# A nanobody interface on a fungal Pop8-like protein

The target was a Pop8-like domain-containing protein from Agaricomycetes, named for a subunit of the RNA-processing ribonucleases P and MRP.

Target sequence: MPSLKTSYHYIRFSVSPPTSDALKIRKTVQDALMQSFGLVAANTYMDVLWLAEDGSEIVLRVGESDASNVMVAVTTSTSSPRLSVTRESPFLPSLLASNINL

Starting nanobody (VHH): DVQLVESGGGLVQPGGSLRLSCAASGRTFSILFMGWFRQAPGKEREFIGAIDWETGETYYALSEKGRFTISRDNSKNTLYLQMNSLRPEDTAVYYCAAFTMNNVKYPLFNYWGQGTLVTVSS

This is the structural model for those sequences.
Amino acid sequence: MPSLKTSYHYIRFSVSPPTSDALKIRKTVQDALMQSFGLVAANTYMDVLWLAEDGSEIVLRVGESDASNVMVAVTTSTSSPRLSVTRESPFLPSLLASNINL
Amino acid sequence: DVQLVESGGGLVQPGGSLRLSCAASGRTFSILFMGWFRQAPGKEREFIGAIDWETGETYYALSEKGRFTISRDNSKNTLYLQMNSLRPEDTAVYYCAAFTMNNVKYPLFNYWGQGTLVTVSS
């Protein structure tokens, strides 16, 4: 029997100004998606996997098929905090460890 | 809270094959990826490759040349490394590692086995 695959994508953002409230960052992404792609997109699955202690970076997990839209929406947004993509990959360890290269 | 035990190392002749196993126990639901590393005498620890524990998708180091295959058996919580066409330069201690996000400030491969020695020599 074939099985359904769940595929994820991981996006590392810089956060400016630093923001230690993951819910605020999550809302910023949701609002950006709403603005770019409408109400249904605002409900895109996303999970916060890591937020730096100083609030300067965050890693989100999203569905593989949603990753492009999330990055486009966030990049075109003028909201605060401003999120900029620093790295992205389907393989999370490569975002977080400098000695792991694919 | 995750325990990893490698097995299957030993002495093998050049050109031979060997399969390493890594049995995981404890809080295995927290594992996102499982990986293989090795460390030859006098060298830095080297990443070989990893597998997404949920999806089974594999990722190999850029330097990997296709002689090694990573697989898993989820019913046994066991990771495998199949090594073919072995050469003397593959002689190393091979480590299994688990990448988890739970209970850590910065996610990384934070659980390691004790290692299993592979010696390739005629």

The site included strand residues, among them Y8, Y10, D47 to L51 and R61, and a largely hydrophobic loop and helical region bearing F91, L92, P93, L96, I100 and L102. All structures and outcomes described here were predicted by a model, and none was measured. Each step applied its substitutions to the running best, initially the starting nanobody, and they were carried forward only if the variant outperformed it.

## CDR1, CDR2 and the surface around target F91

Step 1 combined A50M with E54L and was predicted to impair binding severely. In CDR2, A50 had rested against target F91 and E54 against target Y8. The variant could not be placed reliably on the target. Methionine may have crowded a space suited to alanine, although its effect was not separated from that of E54L.

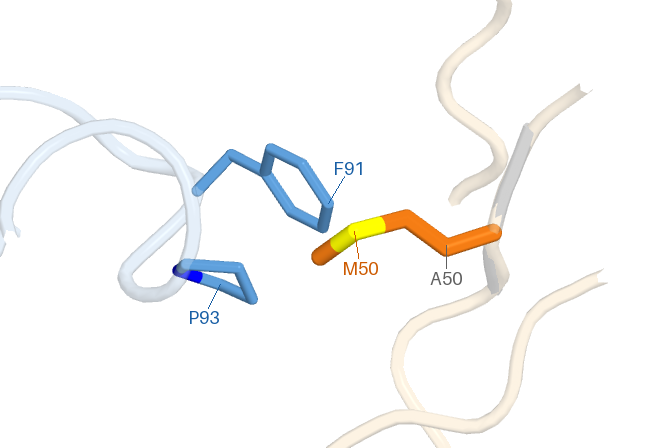
A50M beside target F91 and P93, with the variant overlaid on the earlier pose (old side chain gray, new one orange, target residues blue). Throughout, dashed lines are the polar contacts of just the one model drawn; the text goes by what most predictions agree on, which may be fewer bonds.

In step 2, F33Y, M101V and Y106E were computed to be strongly unfavorable. Binder F33 had packed among target Y10, F91, L92 and P93, and binder M101 against target L49 and W50. Binder Y106 had lain on target W50 and L96, hydrogen bonding to R12 and the L96 backbone. No dependable complex emerged, perhaps because a hydroxyl and a carboxylate were costly to bury on these mostly nonpolar surfaces.

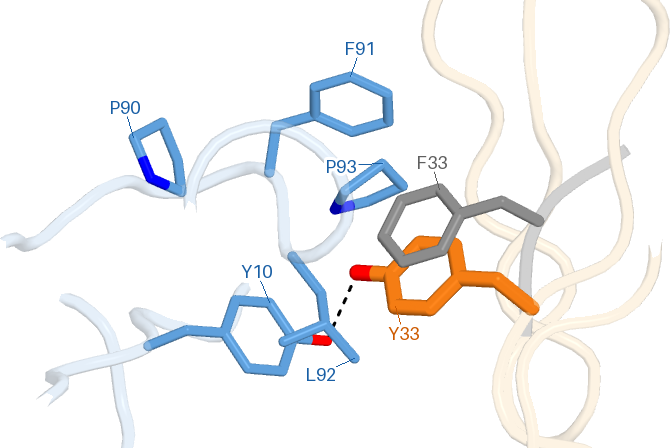
F33Y with target Y10 and P90 to P93.

The variant of step 3, carrying Y59I and P107F, underperformed in silico. Binder Y59 had covered target F91 and L102, while binder P107 had met target W50 and L96. Both replacements were hydrophobic, yet the binding mode became uncertain, suggesting that nonpolar character alone did not ensure a fit.

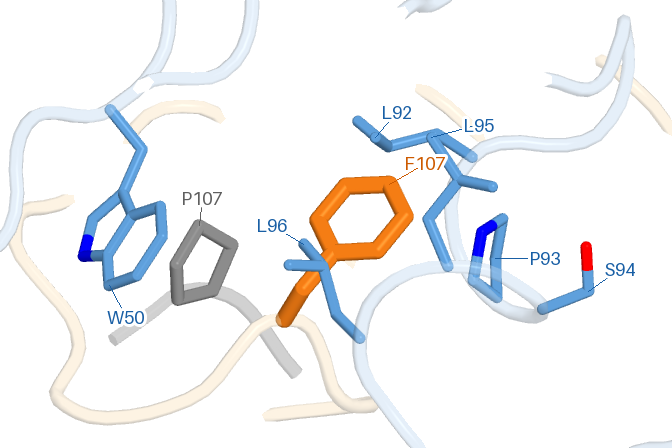
P107F overlaid on the earlier pose, near target W50 and L92 to L96.

## CDR3 and the helical surface

Step 4 introduced F99V and F109E, a pair predicted to be highly deleterious. Both binder phenylalanines had touched target P93, with F99 also reaching L92 and F109 reaching I100. The model gave no trustworthy arrangement for the variant. Shortening one side chain and charging the other plausibly left this hydrophobic patch poorly covered.

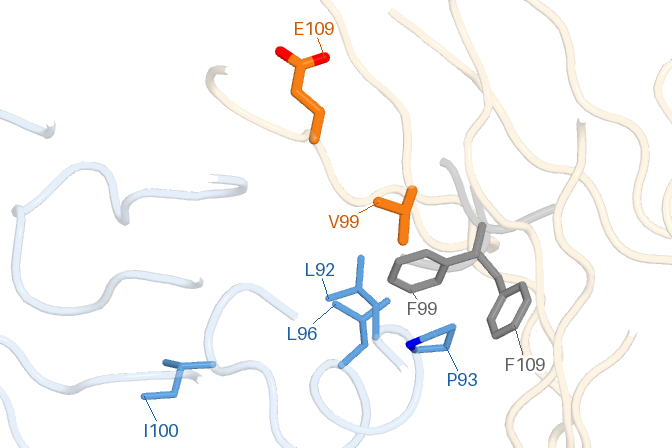
F99V and F109E with target L92, P93, L96 and I100.

F99I, M101L and P107S, made together in step 5, were predicted to impair binding. The original residues had spanned target L49 and W50 on the strand and L92, P93 and L96 on the helical surface. Without a reliable structure of the variant, the contacts did not reveal which substitution was responsible.

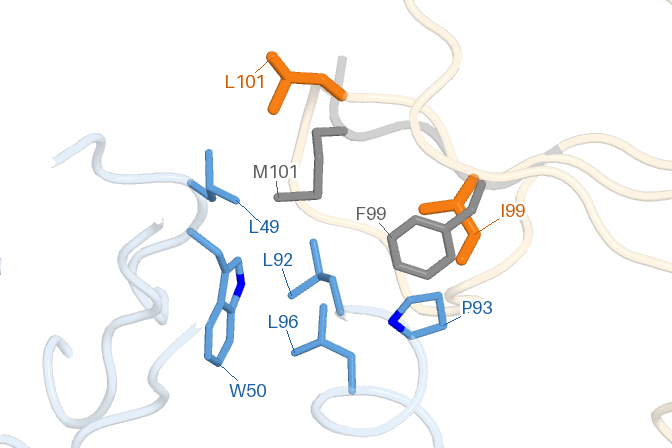
F99I and M101L overlaid on the earlier pose, with target L49, W50, L92, P93 and L96.

With F99G and P107K, step 6 underperformed in silico by a wide margin. Glycine removed the side chain that had met target L92 and P93, and lysine replaced the proline beside target W50 and L96. The nanobody's position was left unresolved. Lost packing and a more flexible CDR3 offered one possible explanation.

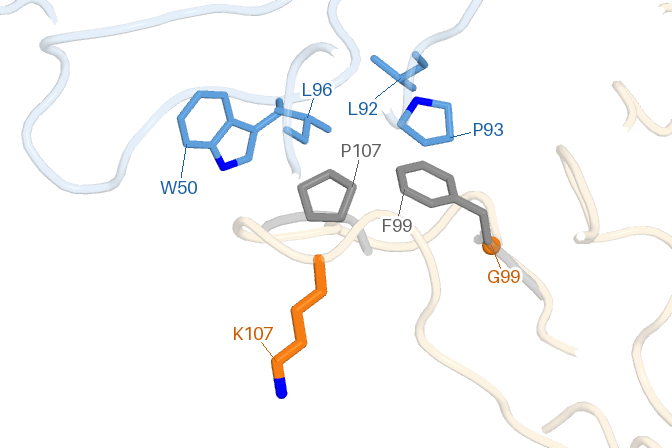
P107K and F99G overlaid on the earlier pose, with target W50, L92, P93 and L96.

## The aromatic contacts around target P93

Step 7 made the substitutions F33I, Y59M and M101G, which were computed to be very unfavorable. Binder rings that had packed on target F91 were exchanged for nonaromatic chains, and the side chain contacting target L49 and W50 was removed. No convincing complex was modelled, consistent with packing being weakened in several places at once.

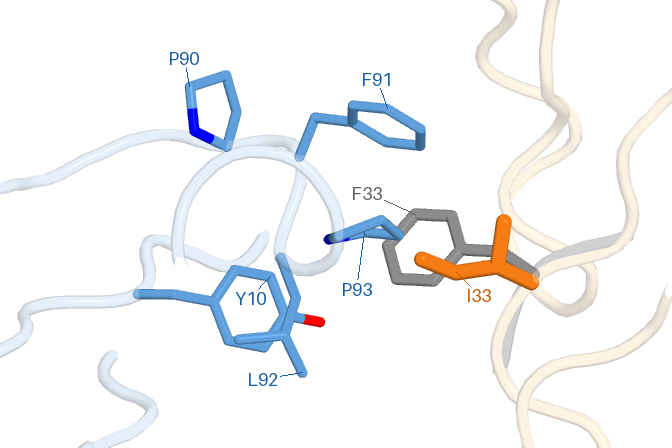
F33I overlaid on the earlier pose, among target Y10 and P90 to P93.

In step 8, F33R, Y106K and F109N were predicted to impair binding greatly. Charged or polar groups replaced aromatic residues that had covered target Y10, W50, F91 and much of the helical surface. The variant found no well-defined position, probably because these groups shed water at a cost that nonpolar partners could not repay.

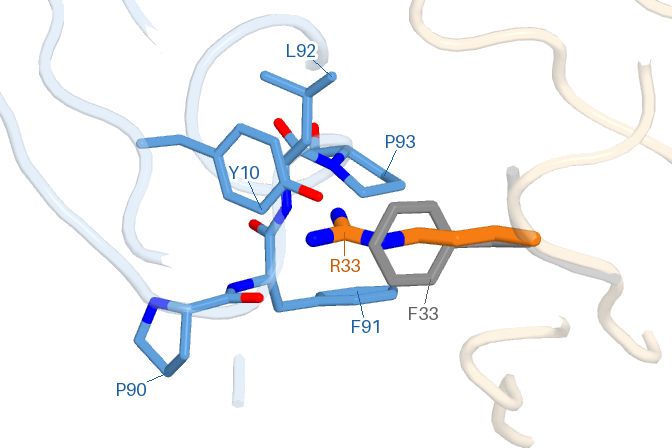
F33R overlaid on the earlier pose, among target Y10 and P90 to P93.

## The rim of the interface

T55S and Y59M, paired in step 9, were predicted to be deleterious. Binder T55 had only grazed target T6, whereas Y59 had packed on target F91 and L102. Loss of the tyrosine was therefore the likelier cause, although the variant's geometry was too uncertain to confirm this.

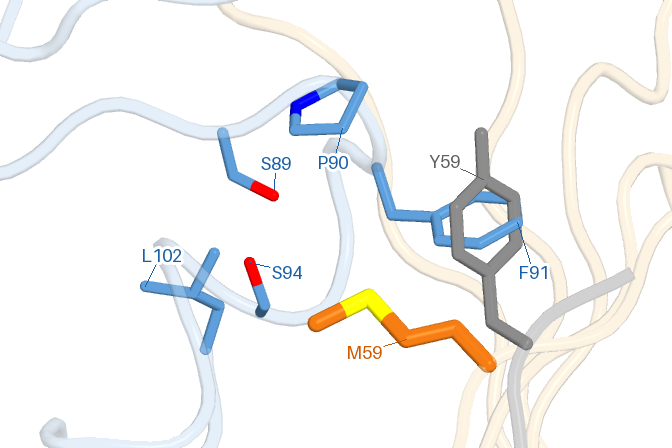
Y59M with target S89, P90, F91, S94 and L102.

Step 10 joined E54L to K105H and underperformed in silico. Binder E54 had lain against target Y8, and K105 had formed a backbone hydrogen bond with target W50. The new complex was poorly defined. E54L had also appeared in step 1, hinting at a preference for glutamate, but neither step isolated it.

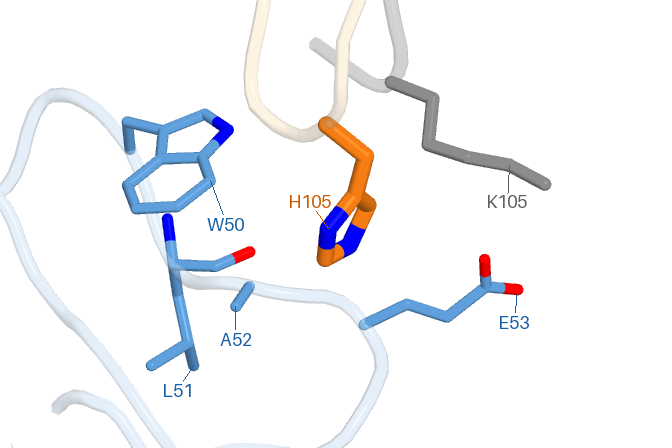
K105H beside target W50, L51, A52 and E53.

Step 11 introduced E57N and N103R and was predicted to improve binding greatly, so this variant became the running best. Neither original residue had held a steady contact. Binder N57 now brushed target K5 and S7, and R103 lightly touched target L49, W50 and L51. Such slight contacts did not explain so large a gain. The binder's more positive charge may have contributed, but neither substitution could be credited alone.

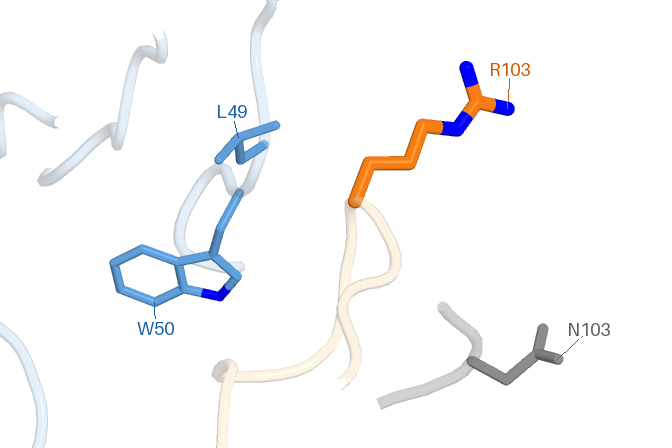
N103R near target L49 and W50, with the earlier binder overlaid on the new pose.

## CDR3 between the strands and the helical surface

With F99L and P107R, the variant of step 12 outperformed the running best in silico and replaced it. Binder L99 kept target L92 and P93 and added L96, while R107 traded packing on target W50 and L96 for a hydrogen bond to the L51 backbone. Leucine may have fitted the helical patch better, though the substitutions were not tested apart.

The nanobody also shifted. Its Y106 gained packing on target A22 and V48, and its R103 approached the like charge of target R61. Binder F47 and Y59 lost their packing on target I100 and L102, respectively, and binder L62 lost a backbone hydrogen bond with target N101.

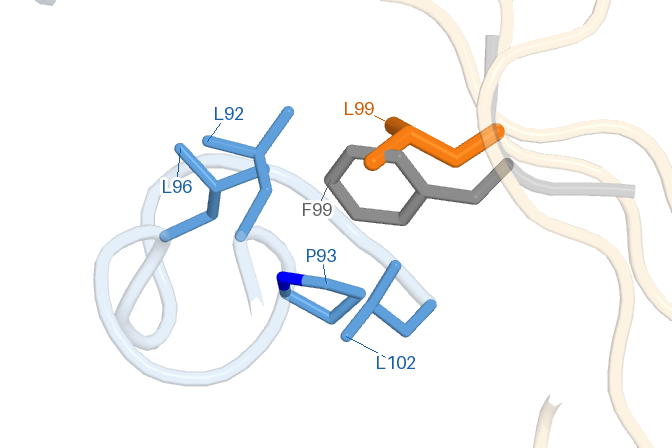
F99L with target L92, P93, L96 and L102.

Step 13, comprising T55L and Y106L, was computed to be strongly unfavorable. Binder residue 55 kept target Y8 but exchanged T6 for S7. Binder L106 packed on target W50, V59 and L96, giving up the tyrosine's contacts with A22 and V48 and its backbone pairing with L51.

As the nanobody moved, it regained packing on target I100 and L102, but lost the salt bridge from its E54 to target R61 and packing on target P90 and L49. This suggested that the strand contacts were worth more than those recovered.

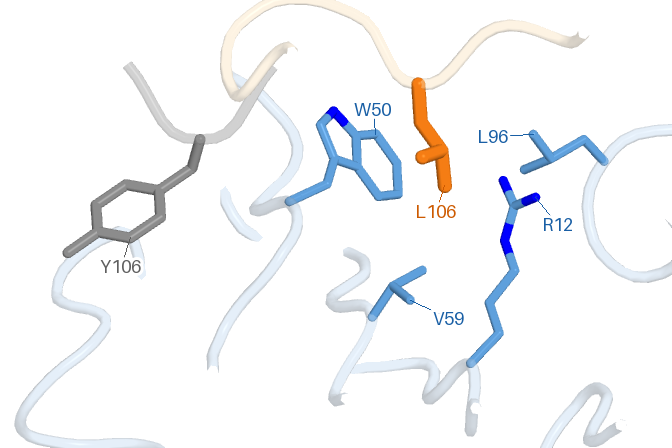
Y106L with target R12, W50, V59 and L96, with the earlier binder overlaid on the new pose.

In step 14, A50V, N57Q and M101F were predicted to be highly deleterious. Binder A50 had touched target F91, N57 had hydrogen bonded to target S7, and M101 had packed on target L49. Every replacement was larger, so crowding may explain why no reliable complex was obtained.

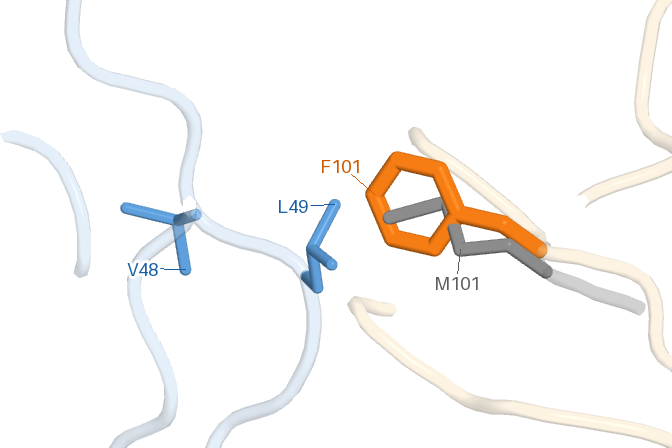
M101F beside target V48 and L49.

M101I, R107S and N110S, combined in step 15, were predicted to improve binding and were carried forward. Binder I101 maintained the packing on target L49. Binder S107 lost the arginine's hydrogen bond and only skimmed target L49 and W50. Binder S110 hydrogen bonded to the backbone of target I100, whereas the asparagine had bonded to that of N101 and packed on N101 and L102. Binder Y59 also stopped packing on target P90. These changes did not readily account for the gain, although smaller or less flexible side chains might have settled more easily.

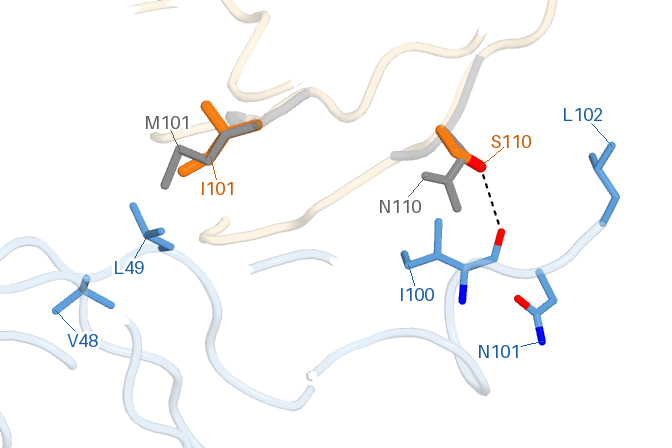
N110S and M101I with target V48, L49 and I100 to L102.

Step 16 brought in N57H and Y106R and underperformed in silico. The hydrogen bond from binder residue 57 moved from target K5 to S7. Binder R106 retained packing on target A22, V48 and W50 and the backbone pairing with L51, but no longer packed on L51. Arginine thus appeared to be an incomplete stand-in for the ring, though the histidine may have shared the cost.

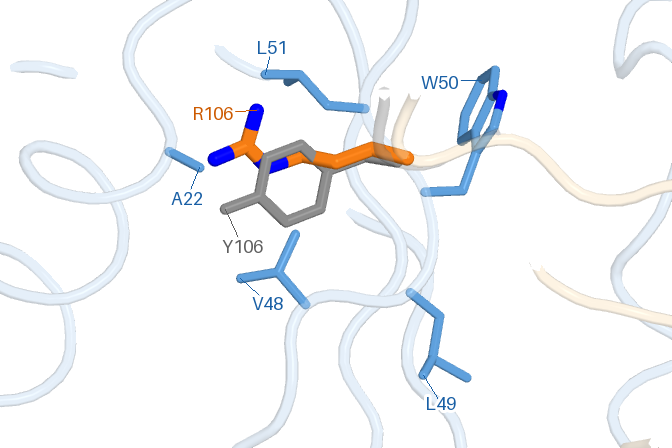
Y106R with target A22 and V48 to L51.

In step 17, L99G and S110R were computed to be markedly unfavorable. Binder L99 had covered target L92, P93 and L96, and S110 had bonded to the backbone of target I100. The variant could not be positioned with confidence. As in step 6, glycine probably left a gap over the helical patch, and the bulky arginine may have added strain.

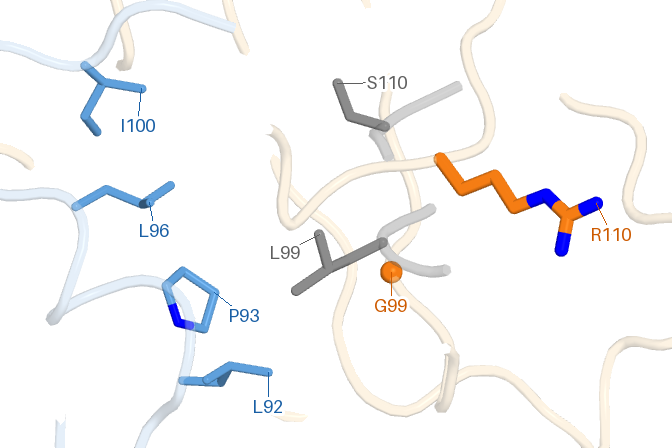
L99G and S110R with target L92, P93, L96 and I100.

## The interface as a whole

The best design overall came from step 15 and carried E57N, F99L, M101I, N103R, P107S and N110S relative to the start. It far outperformed the starting nanobody in silico, and its interface was predicted with confidence.

Final sequence: DVQLVESGGGLVQPGGSLRLSCAASGRTFSILFMGWFRQAPGKEREFIGAIDWETGNTYYALSEKGRFTISRDNSKNTLYLQMNSLRPEDTAVYYCAALTINRVKYSLFSYWGQGTLVTVSS

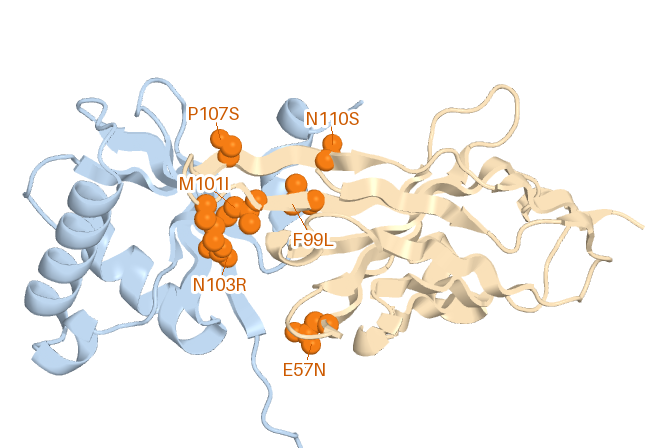
The final complex, with the target pale blue, the binder pale orange and side chains that differ from the start as orange spheres.

The predictions favored a closely fitted hydrophobic center, although substitutions always came in groups and preferences at single positions remained inferences. On the binder, this meant aromatic F33 and Y59 and a small A50 around target F91, leucine at 99 over target L92, P93 and L96, and isoleucine at 101 on target L49. Tyrosine was favored at 106, where it packed on target A22, V48, W50 and L51 and paired with the L51 backbone. Binder F47 and L108, never varied, completed the packing.

At the rim, the predictions favored polar binder residues: E54 with target Y8 and R61, N57 with target K5, and S110 with the backbone of target I100. Binder R103 formed a salt bridge with target D47 despite the nearby R61, and position 107 accommodated arginine or serine in the shifted pose. The predictions argued against variants that charged the binder's aromatic positions 33, 106 or 109, reduced 99 or 101 to glycine, enlarged A50, or removed the tyrosine at 59 or 106.